# Designing an antibody Fv against AF_0905

The target is UPF0292 protein AF_0905 from Archaeoglobus fulgidus: MEDYKPFFEAIDELKEKSENGWVVVVEGKKDVRSLRAIGVSGEIVVFTGYASTADTLKDRKVIILTDSDAKGMEIEKGLVEALKTYGKIPDVEIKRKIFSNVRKEISKVEEISAFYEKISGIEL

The starting Fv, numbered sequentially along each chain: VH: EVQLVQSGAEVKKPGSSVKVSCKASGGTFSDYAISWVRQAPGQGLEWMGRIIPIFGDANYAQKFQGRVTITADESTSTAYMELSSLRSEDTAVYYCAREGYYESGKTYYFDYWGQGTLVTVSS VL: NFMLTQPHSVSESPGKTVTISCTRSSGSIADNYVKWYQQRPGSAPTTVIYEDNQRPSGVPDRFSGSIDSSSNSASLTISGLKTEDEADYYCQSYDSSTYHWVFGGGTKLTVL

Structure prediction before any mutation:
């Protein structure tokens, strides 16, 4: 029997930070739709390039929520580096918390809403 | 308009090294990864590796690990590929290509290509 | 790691339709979007299909792409074949675990 309590706690932390002005960076439009479906209400920005995305976010509190795979990690590393030039340290830990206990089932942000519905029984 | 202009053709002896340049213009160099792809005469395309210029880290195909070094210079908007310990089978056209990013579902593909650089390895 | 297998060559007459297949050896063809490149002799490749079935601006609508999950393959279809379509065609995808690009072996299209 899988224990999904850490997953739900990470989702709650994400939603709370989003409500308190943190901007979430994702890889694509399907990720935005997935996060909206589970109740992430704050600003979500889609990655459009390392320097350009970082410049848009240089004065903001940032959560990086790219996919939990090699491509998503490469984008995360590049954005962390680009934001560092503005003295900004983005939150990369929420992504780790979300995926660490469910990596066998999902690896993409776009999969979160369907998975959430499946394991919670809550229709979204 | 985005352009990738590569250095000229080279003739090399076995055992030597070659360094090919790829100068980008018409876009934001630090937004994109640059990949290197080669094509031996009469053969298909073969991905060698890529660099993310703003990060400065490169990722290599396993076949080329240990012989290829990919670097970038943001100040000149130029990427470089160096291949060492050259053999006759390294004779090929070497291309640089930009990895484009699109919102439509995490679409990534080579949206702009350099003109190619012929490297001939002969004894 | 997986391979993308294409027929070595195909040929067809002007005005007819040709289909070029791209079969993935392991894992699902649907895991990552498939791209198609056209390469004329002496030139760098150019993109004719991305996101499995989308055309970049300037690519004629007689070029189309599709995915067949049952055969684990992608297809490039060219209708109304023109002599200018004579070229090499490559499919491309990537390995999600390494983010390494994989090209198909290429298909030479001859227009007779």
């Amino acid at each position: 029997m899988e224990d999904y309590k850490p997953f739900f706690e990470a989702i709650d932390e994400l939603k709370e930070k989003s409500e308190n002005g943190w901007v979430v960076v994702v890889e694509g439009k399907k990720d935005v739709r997935s996060l909206r479906a589970i109740g992430v209400s704050g600003e979500i920005v889609v990655f459009t390039g390392y320097a350009s995305t970082a410049d848009t976010l240089k004065d903001r509190k940032v959560i990086i929520l790219t996919d939990s795979d090699a491509k998503g990690m490469e984008i995360e590393k590049g954005l962390v580096e680009a934001l560092k030039t503005y003295g900004k340290i983005p939150d990369v830990e929420i992504k780790r918390k979300i995926f660490s206990n469910v990596r066998k089932e999902i690896s993409k942000v776009e999969e979160i809403s369907a998975f959430y519905e499946k394991i919670s029984g809550i229709e979204l | 308009e985005v352009q990738l202009v590569q250095s000229g053709a080279e003739v090399k002896k076995p055992g030597s090294s070659v360094k090919v340049s790829c100068k980008a213009s018409g876009g934001t160099f630090s937004d994109y990864a640059i990949s290197w792809v080669r094509q031996a005469p009469g053969q298909g395309l073969e991905w060698m590796g890529r660099i993310i210029p703003i990060f400065g880290d490169a990722n290599y195909a396993q076949k080329f690990q240990g012989r290829v070094t990919i670097t970038a210079d943001e100040s000149t908007s130029t990427a470089y590929m160096e291949l060492s310990s050259l053999r006759s089978e390294d004779t090929a056209v070497y291309y640089c290509a930009r990895e484009g990013y699109y919102e439509s579902g995490k679409t990534y593909y080579f949206d702009y290509w350099g003109q190619g650089t012929l490297v001939t390895v002969s004894s | 790691n997986f391979m993308l297998t294409q027929p070595h060559s195909v040929s067809e007459s002007p005005g007819k339709t040709v289909t070029i297949s791209c079969t993935r050896s392991s894992g699902s063809i649907a895991d990552n979007y498939v791209k198609w490149y056209q390469q004329r002799p002496g030139s760098a490749p150019t993109t004719v299909i991305y996101e499995d079935n989308q055309r970049p601006s300037g690519v004629p609508d007689r070029f189309s792409g599709s995915i067949d999950s049952s055969s684990n393959s992608a297809s490039l279809t060219i209708s109304g074949l023109k002599t200018e379509d004579e070229a090499d065609y490559y499919c491309q995808s990537y390995d999600s675990s390494t983010y390494h690009w994989v090209f198909g072996g290429g298909t030479k299209l001859t227009v007779l």

All structures and binding outcomes here are computed predictions, not assay results.

## The heavy-chain loops and the light-chain edge

Keep, cut or indifferent: what is the call on heavy-chain Ala33→His + Phe55→Tyr + Asn59→Tyr?

Probably cut; predicted binding appears to worsen. In CDR-H1, His33 packs against and hydrogen-bonds to target Tyr50, where alanine had no steady contact. In CDR-H2, Tyr55 adds target Gly78 to its contacts, while position 59 still only grazes target Glu74. However, the pose shifts and heavy-chain Asp31 loses its backbone-to-backbone bond with target Tyr50. The starting design remains the template, the best design so far.

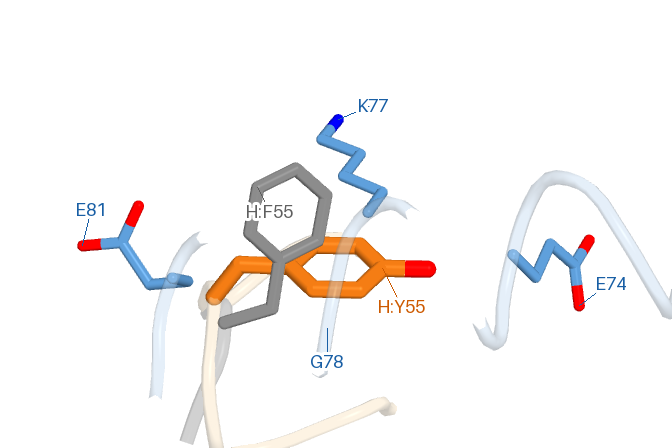
Heavy-chain Phe55→Tyr near target Glu74, Lys77, Gly78 and Glu81, with the old side chain gray, the new one orange and the target blue. Each close-up shows one of several predicted models, with close polar atoms joined by dashes; some don't hold up in repeat predictions, and the text doesn't count them.

Is binding diminished by heavy-chain Arg50→Lys + light-chain Ser96→Leu?

Yes, predicted binding is diminished, and the template stands. Lys50 keeps the salt bridge to target Glu74 but brings its positive charge near target Lys71. Leu96, in CDR-L3, rests against that lysine, which serine only brushed. Repulsion may outweigh the added packing, though neither substitution is tested alone.

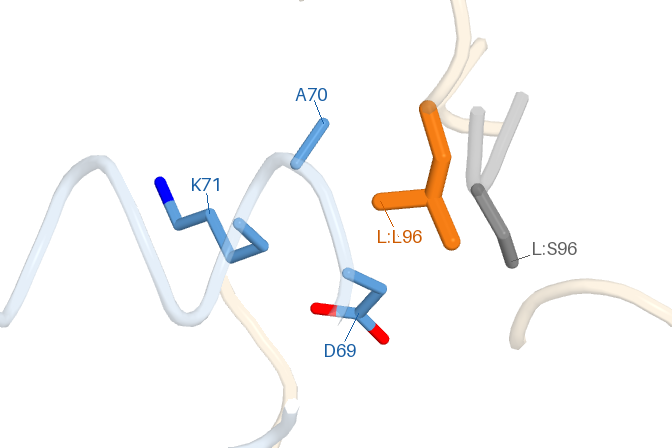
Light-chain Ser96→Leu beside target Asp69, Ala70 and Lys71.

## CDR-H2 and CDR-H3

Does heavy-chain Phe55→Tyr + Lys106→Arg + Tyr108→Trp make the Fv bind better?

No, modelled binding stays about the same, so nothing carries forward. In CDR-H3, Lys106 forms salt bridges with target Asp31, Asp67 and Glu110; Arg106 trades these for target Glu27 and approaches the like-charged Lys71. Trp108 retains target Ile75 but loses tyrosine's hydrogen bond to Glu27. Gains and losses may cancel.

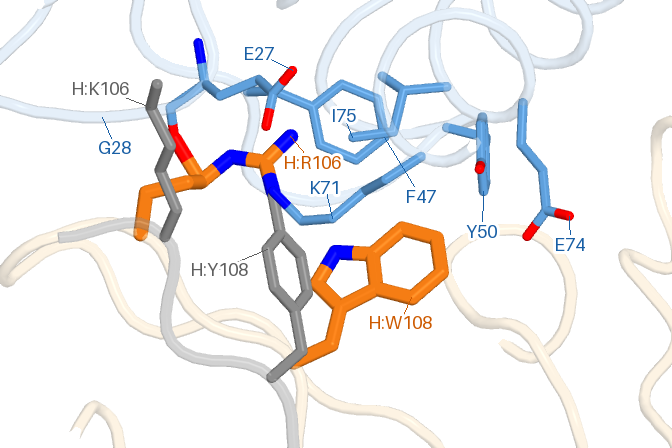
Heavy-chain Lys106→Arg + Tyr108→Trp among target Glu27, Phe47, Lys71 and Ile75.

Does heavy-chain Phe55→Tyr + Lys106→Arg + Thr107→Asp strengthen binding?

No, predicted binding is about level, and the template is unchanged. This time Arg106 preserves lysine's acidic partners. Asp107 just reaches target Lys71, where threonine had no lasting contact, but heavy-chain Tyr108 exchanges target Ile75 for Phe47, and Tyr55 lets go of target Glu81.

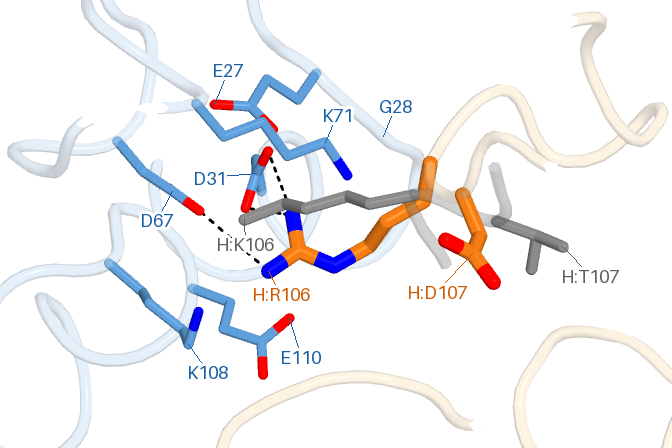
Heavy-chain Lys106→Arg + Thr107→Asp with target Asp31, Asp67, Lys71 and Glu110.

Does heavy-chain Phe55→Tyr + Asp57→Glu + Lys106→Arg improve or worsen binding?

It slightly improves predicted binding, and this design becomes the template. Tyr55 lies against target Lys77 and Glu81, as phenylalanine did. Arg106 keeps the salt bridges and adds packing with target Glu110; its broad guanidinium group suits clustered carboxylates. Neither acid at position 57 makes steady contact here, and no single substitution can be credited.

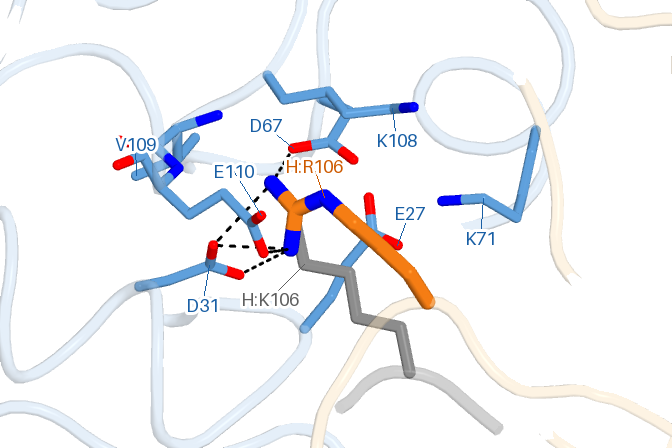
Heavy-chain Lys106→Arg beside target Asp31, Asp67 and Glu110.

## Around target Tyr50 and Lys71

Keep, cut or indifferent: heavy-chain Ala33→His + light-chain Asn32→Asp?

Indifferent; computed binding is flat, and the template stays. His33 again engages target Tyr50. In CDR-L1, Asp32 forms a salt bridge with target Lys71, whereas asparagine only skimmed target Lys108. Perhaps offsetting this, heavy-chain Arg50 and Ile52 lose their packing against target Glu74.

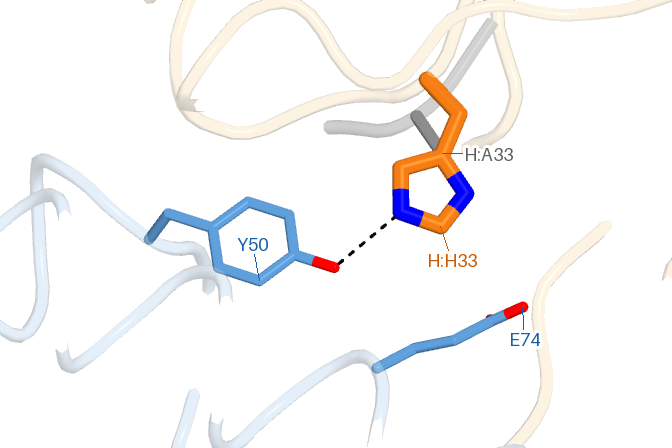
Heavy-chain Ala33→His with target Tyr50 and Glu74.

Is binding diminished by heavy-chain Ala33→His alone?

Yes, predicted binding falls sharply, and the step is discarded. No reliable pose emerges, so contacts cannot explain the loss. Histidine is much bulkier than alanine, and the contrast with the previous step suggests that its fit depends on other residues.

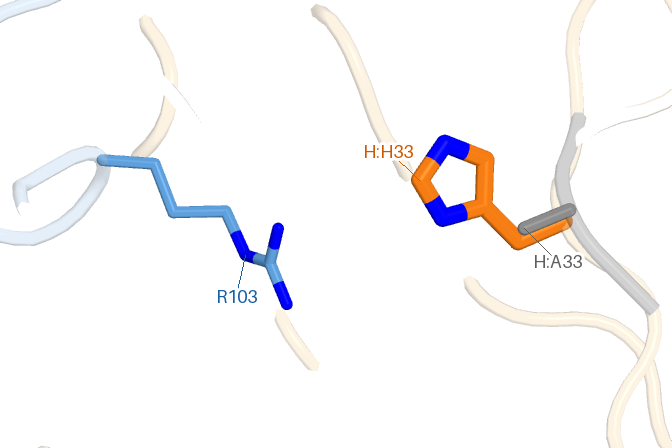
Heavy-chain Ala33→His near target Arg103, with the old binder laid onto the new pose.

Does heavy-chain Arg106→Asn + light-chain Tyr99→Val make the Fv bind better?

No, it is predicted to bind far worse, and the template holds. Neutral asparagine cannot reproduce Arg106's salt bridges, and valine lacks the ring that Tyr99 spreads over target Ala70, Lys71 and Glu74. Either loss could matter, but the new pose is too uncertain to interpret.

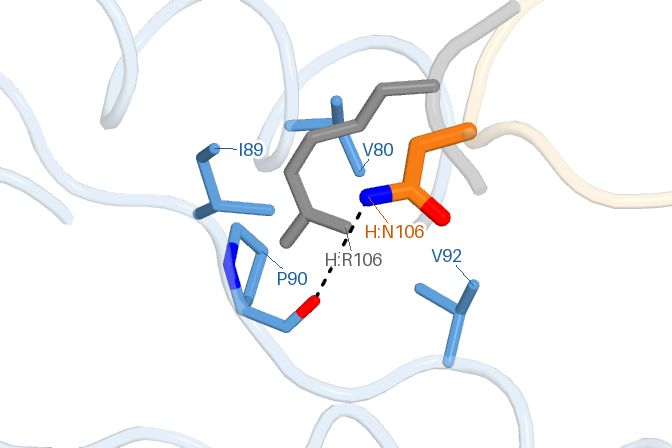
Heavy-chain Arg106→Asn near target Val80, Ile89, Pro90 and Val92, with the old binder laid onto the new pose.

Does heavy-chain Ala33→His + Thr107→Asp + Tyr108→Trp strengthen binding?

Yes, predicted binding strengthens, and all three enter the template. His33 hydrogen-bonds to target Tyr50, and Asp107 lightly touches target Lys71. Where Tyr108 met target Lys71 and Ile75, the larger Trp108 spans Phe47, Tyr50 and Lys71. Heavy-chain Ile54 and Tyr55 also reach target Gly78. Each substitution has appeared before without a gain, so they may cooperate, perhaps by gathering rings around target Tyr50.

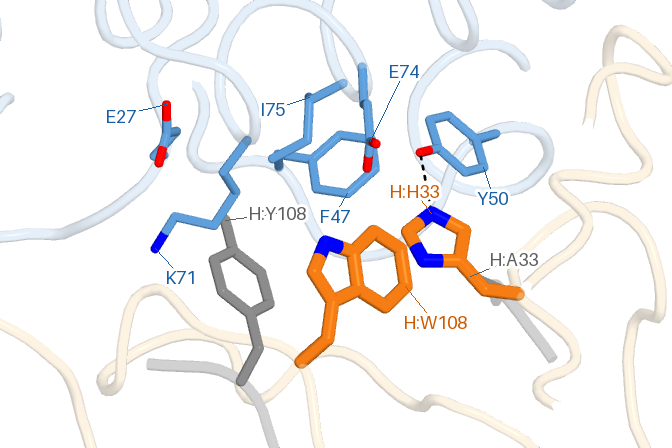
Heavy-chain Tyr108→Trp + Ala33→His among target Phe47, Tyr50, Lys71 and Ile75.

## The rim and the central contacts

Does heavy-chain Gly27→Tyr + light-chain His100→Gly improve or worsen binding?

Neither; the prediction is neutral, and neither is kept. These positions, in CDR-H1 and CDR-L3, make no steady target contact before or after, which may explain why such large changes in size are tolerated.

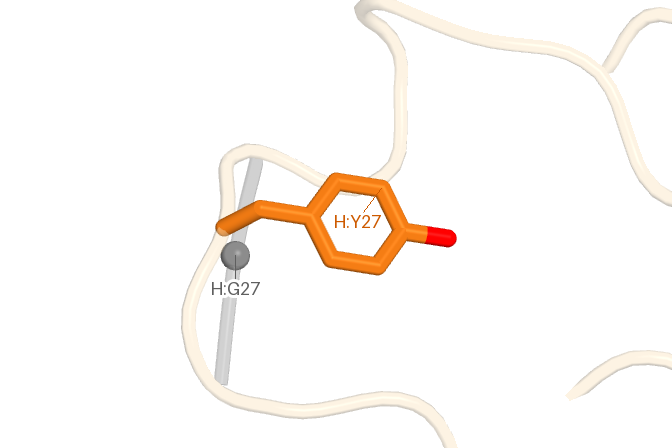
Heavy-chain Gly27→Tyr, with no target residue close enough to draw.

Keep, cut or indifferent: heavy-chain Arg50→Lys + Tyr101→Met?

Cut; modelled binding worsens. Lys50 still pairs with target Glu74. In CDR-H3, Met101 preserves packing with target Phe47 and Ile75 but loses tyrosine's hydrogen bond to the target Glu27 backbone. Both steps containing Lys50 fare worse, hinting that arginine suits the site better, although each includes a second substitution.

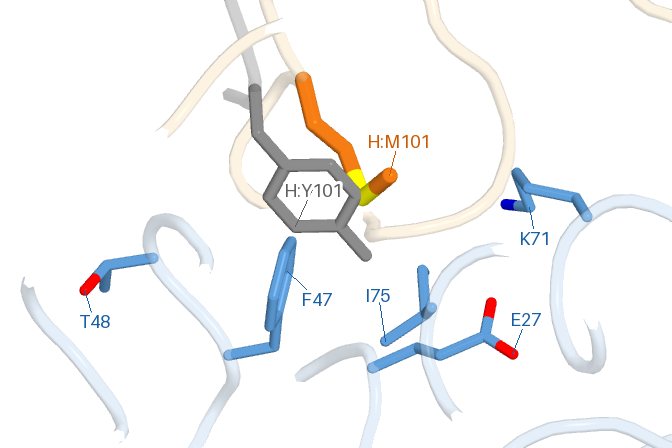
Heavy-chain Tyr101→Met with target Glu27, Phe47, Thr48, Lys71 and Ile75.

Is binding diminished by heavy-chain Gly27→Tyr + light-chain Asn32→Asp?

No, predicted binding is about the same, and the template remains. Tyr27 again finds no partner. Asp32 gains a salt bridge to target Lys71, but heavy-chain Arg106 loses its bridge to target Asp67, possibly an even trade.

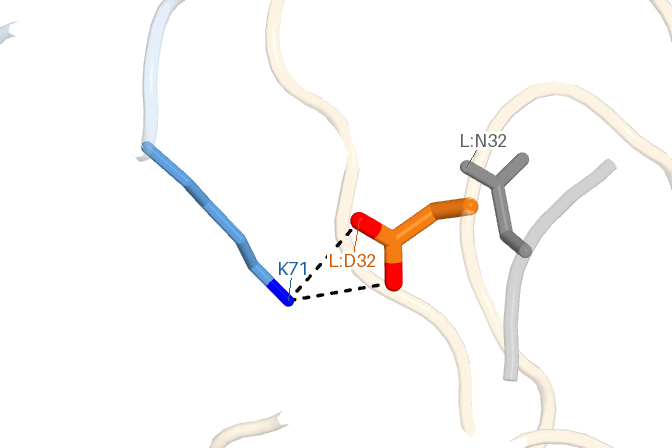
Light-chain Asn32→Asp beside target Lys71.

Does heavy-chain Glu103→Gly + light-chain Asn32→Asp make the Fv bind better?

Yes, predicted binding goes up, and both join the template. Asp32 again pairs with target Lys71, while light-chain Tyr94 gains packing there and a hydrogen bond to target Glu74. Glu103 only grazed target Val46, and glycine makes no steady contact. Removing the charge or freeing the backbone may help CDR-H3 settle. Earlier steps with Asp32 are neutral, but Gly103 is not tested alone, so the credit belongs to the pair.

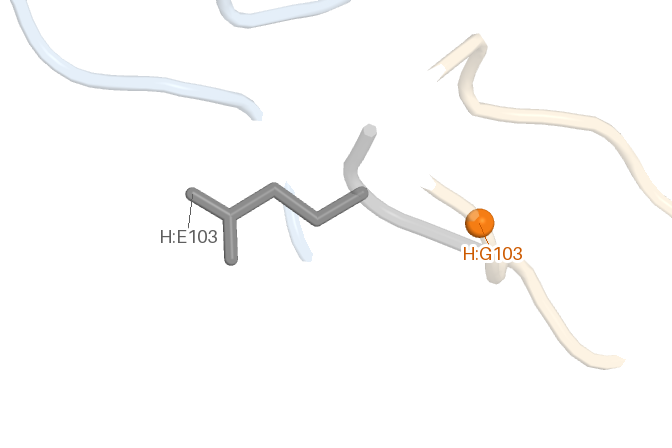
Heavy-chain Glu103→Gly, with the old binder laid onto the new pose and no target residue close enough to draw.

Does heavy-chain Ser30→Tyr + Asp31→Phe + Tyr101→Lys strengthen binding?

No, predicted binding gets far weaker, and none is kept. In the template, Ser30 is peripheral, but Asp31 hydrogen-bonds to the backbone of target Tyr50, Ala51 and Ser52, apparently capping the start of a helix. A phenylalanine side chain cannot do that, and Lys101 would bring charge to the nonpolar target Phe47 and Ile75. Without a trustworthy new pose, these reasons remain inferences.

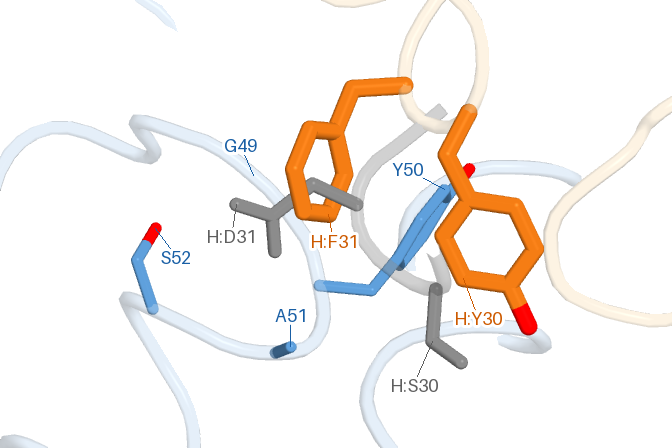
Heavy-chain Asp31→Phe + Ser30→Tyr beside target Gly49, Tyr50, Ala51 and Ser52.

## The whole interface

The best design is predicted to bind far better than the start. It carries heavy-chain Ala33→His + Phe55→Tyr + Asp57→Glu + Glu103→Gly + Lys106→Arg + Thr107→Asp + Tyr108→Trp and light-chain Asn32→Asp.

Its sequence: VH: EVQLVQSGAEVKKPGSSVKVSCKASGGTFSDYHISWVRQAPGQGLEWMGRIIPIYGEANYAQKFQGRVTITADESTSTAYMELSSLRSEDTAVYYCAREGYYGSGRDWYFDYWGQGTLVTVSS VL: NFMLTQPHSVSESPGKTVTISCTRSSGSIADDYVKWYQQRPGSAPTTVIYEDNQRPSGVPDRFSGSIDSSSNSASLTISGLKTEDEADYYCQSYDSSTYHWVFGGGTKLTVL

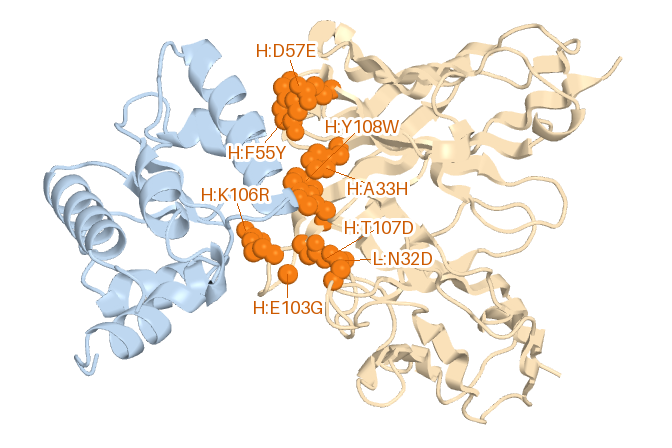
The final complex, with the target pale blue, the binder pale orange and side chains that differ from the start as orange spheres.

The predictions favor aromatic and nonpolar cover for target Phe47, Tyr50 and Ile75, supplied by heavy-chain His33, Ile52, Ile54, Tyr101 and Trp108. Heavy-chain Tyr55 and light-chain Tyr94 and Tyr99 add rings along the target stretch from Ala70 to Glu81. A small hydrogen-bond acceptor, heavy-chain Asp31, suits the target backbone at Tyr50 to Ser52.

They also favor complementary charges: heavy-chain Arg50 for target Glu74, heavy-chain Glu57 for target Lys77, and heavy-chain Asp107 with light-chain Asp32 for target Lys71. A long basic residue appears suitable at heavy-chain 106, although in the final model it only rests against target Glu27.

The predictions argue against adding heavy-chain His33 alone and, on the evidence of combined substitutions, against replacing heavy-chain Asp31, Arg50 or Tyr101, or shrinking heavy-chain Arg106 and light-chain Tyr99. A new contact is best judged together with what it displaces elsewhere.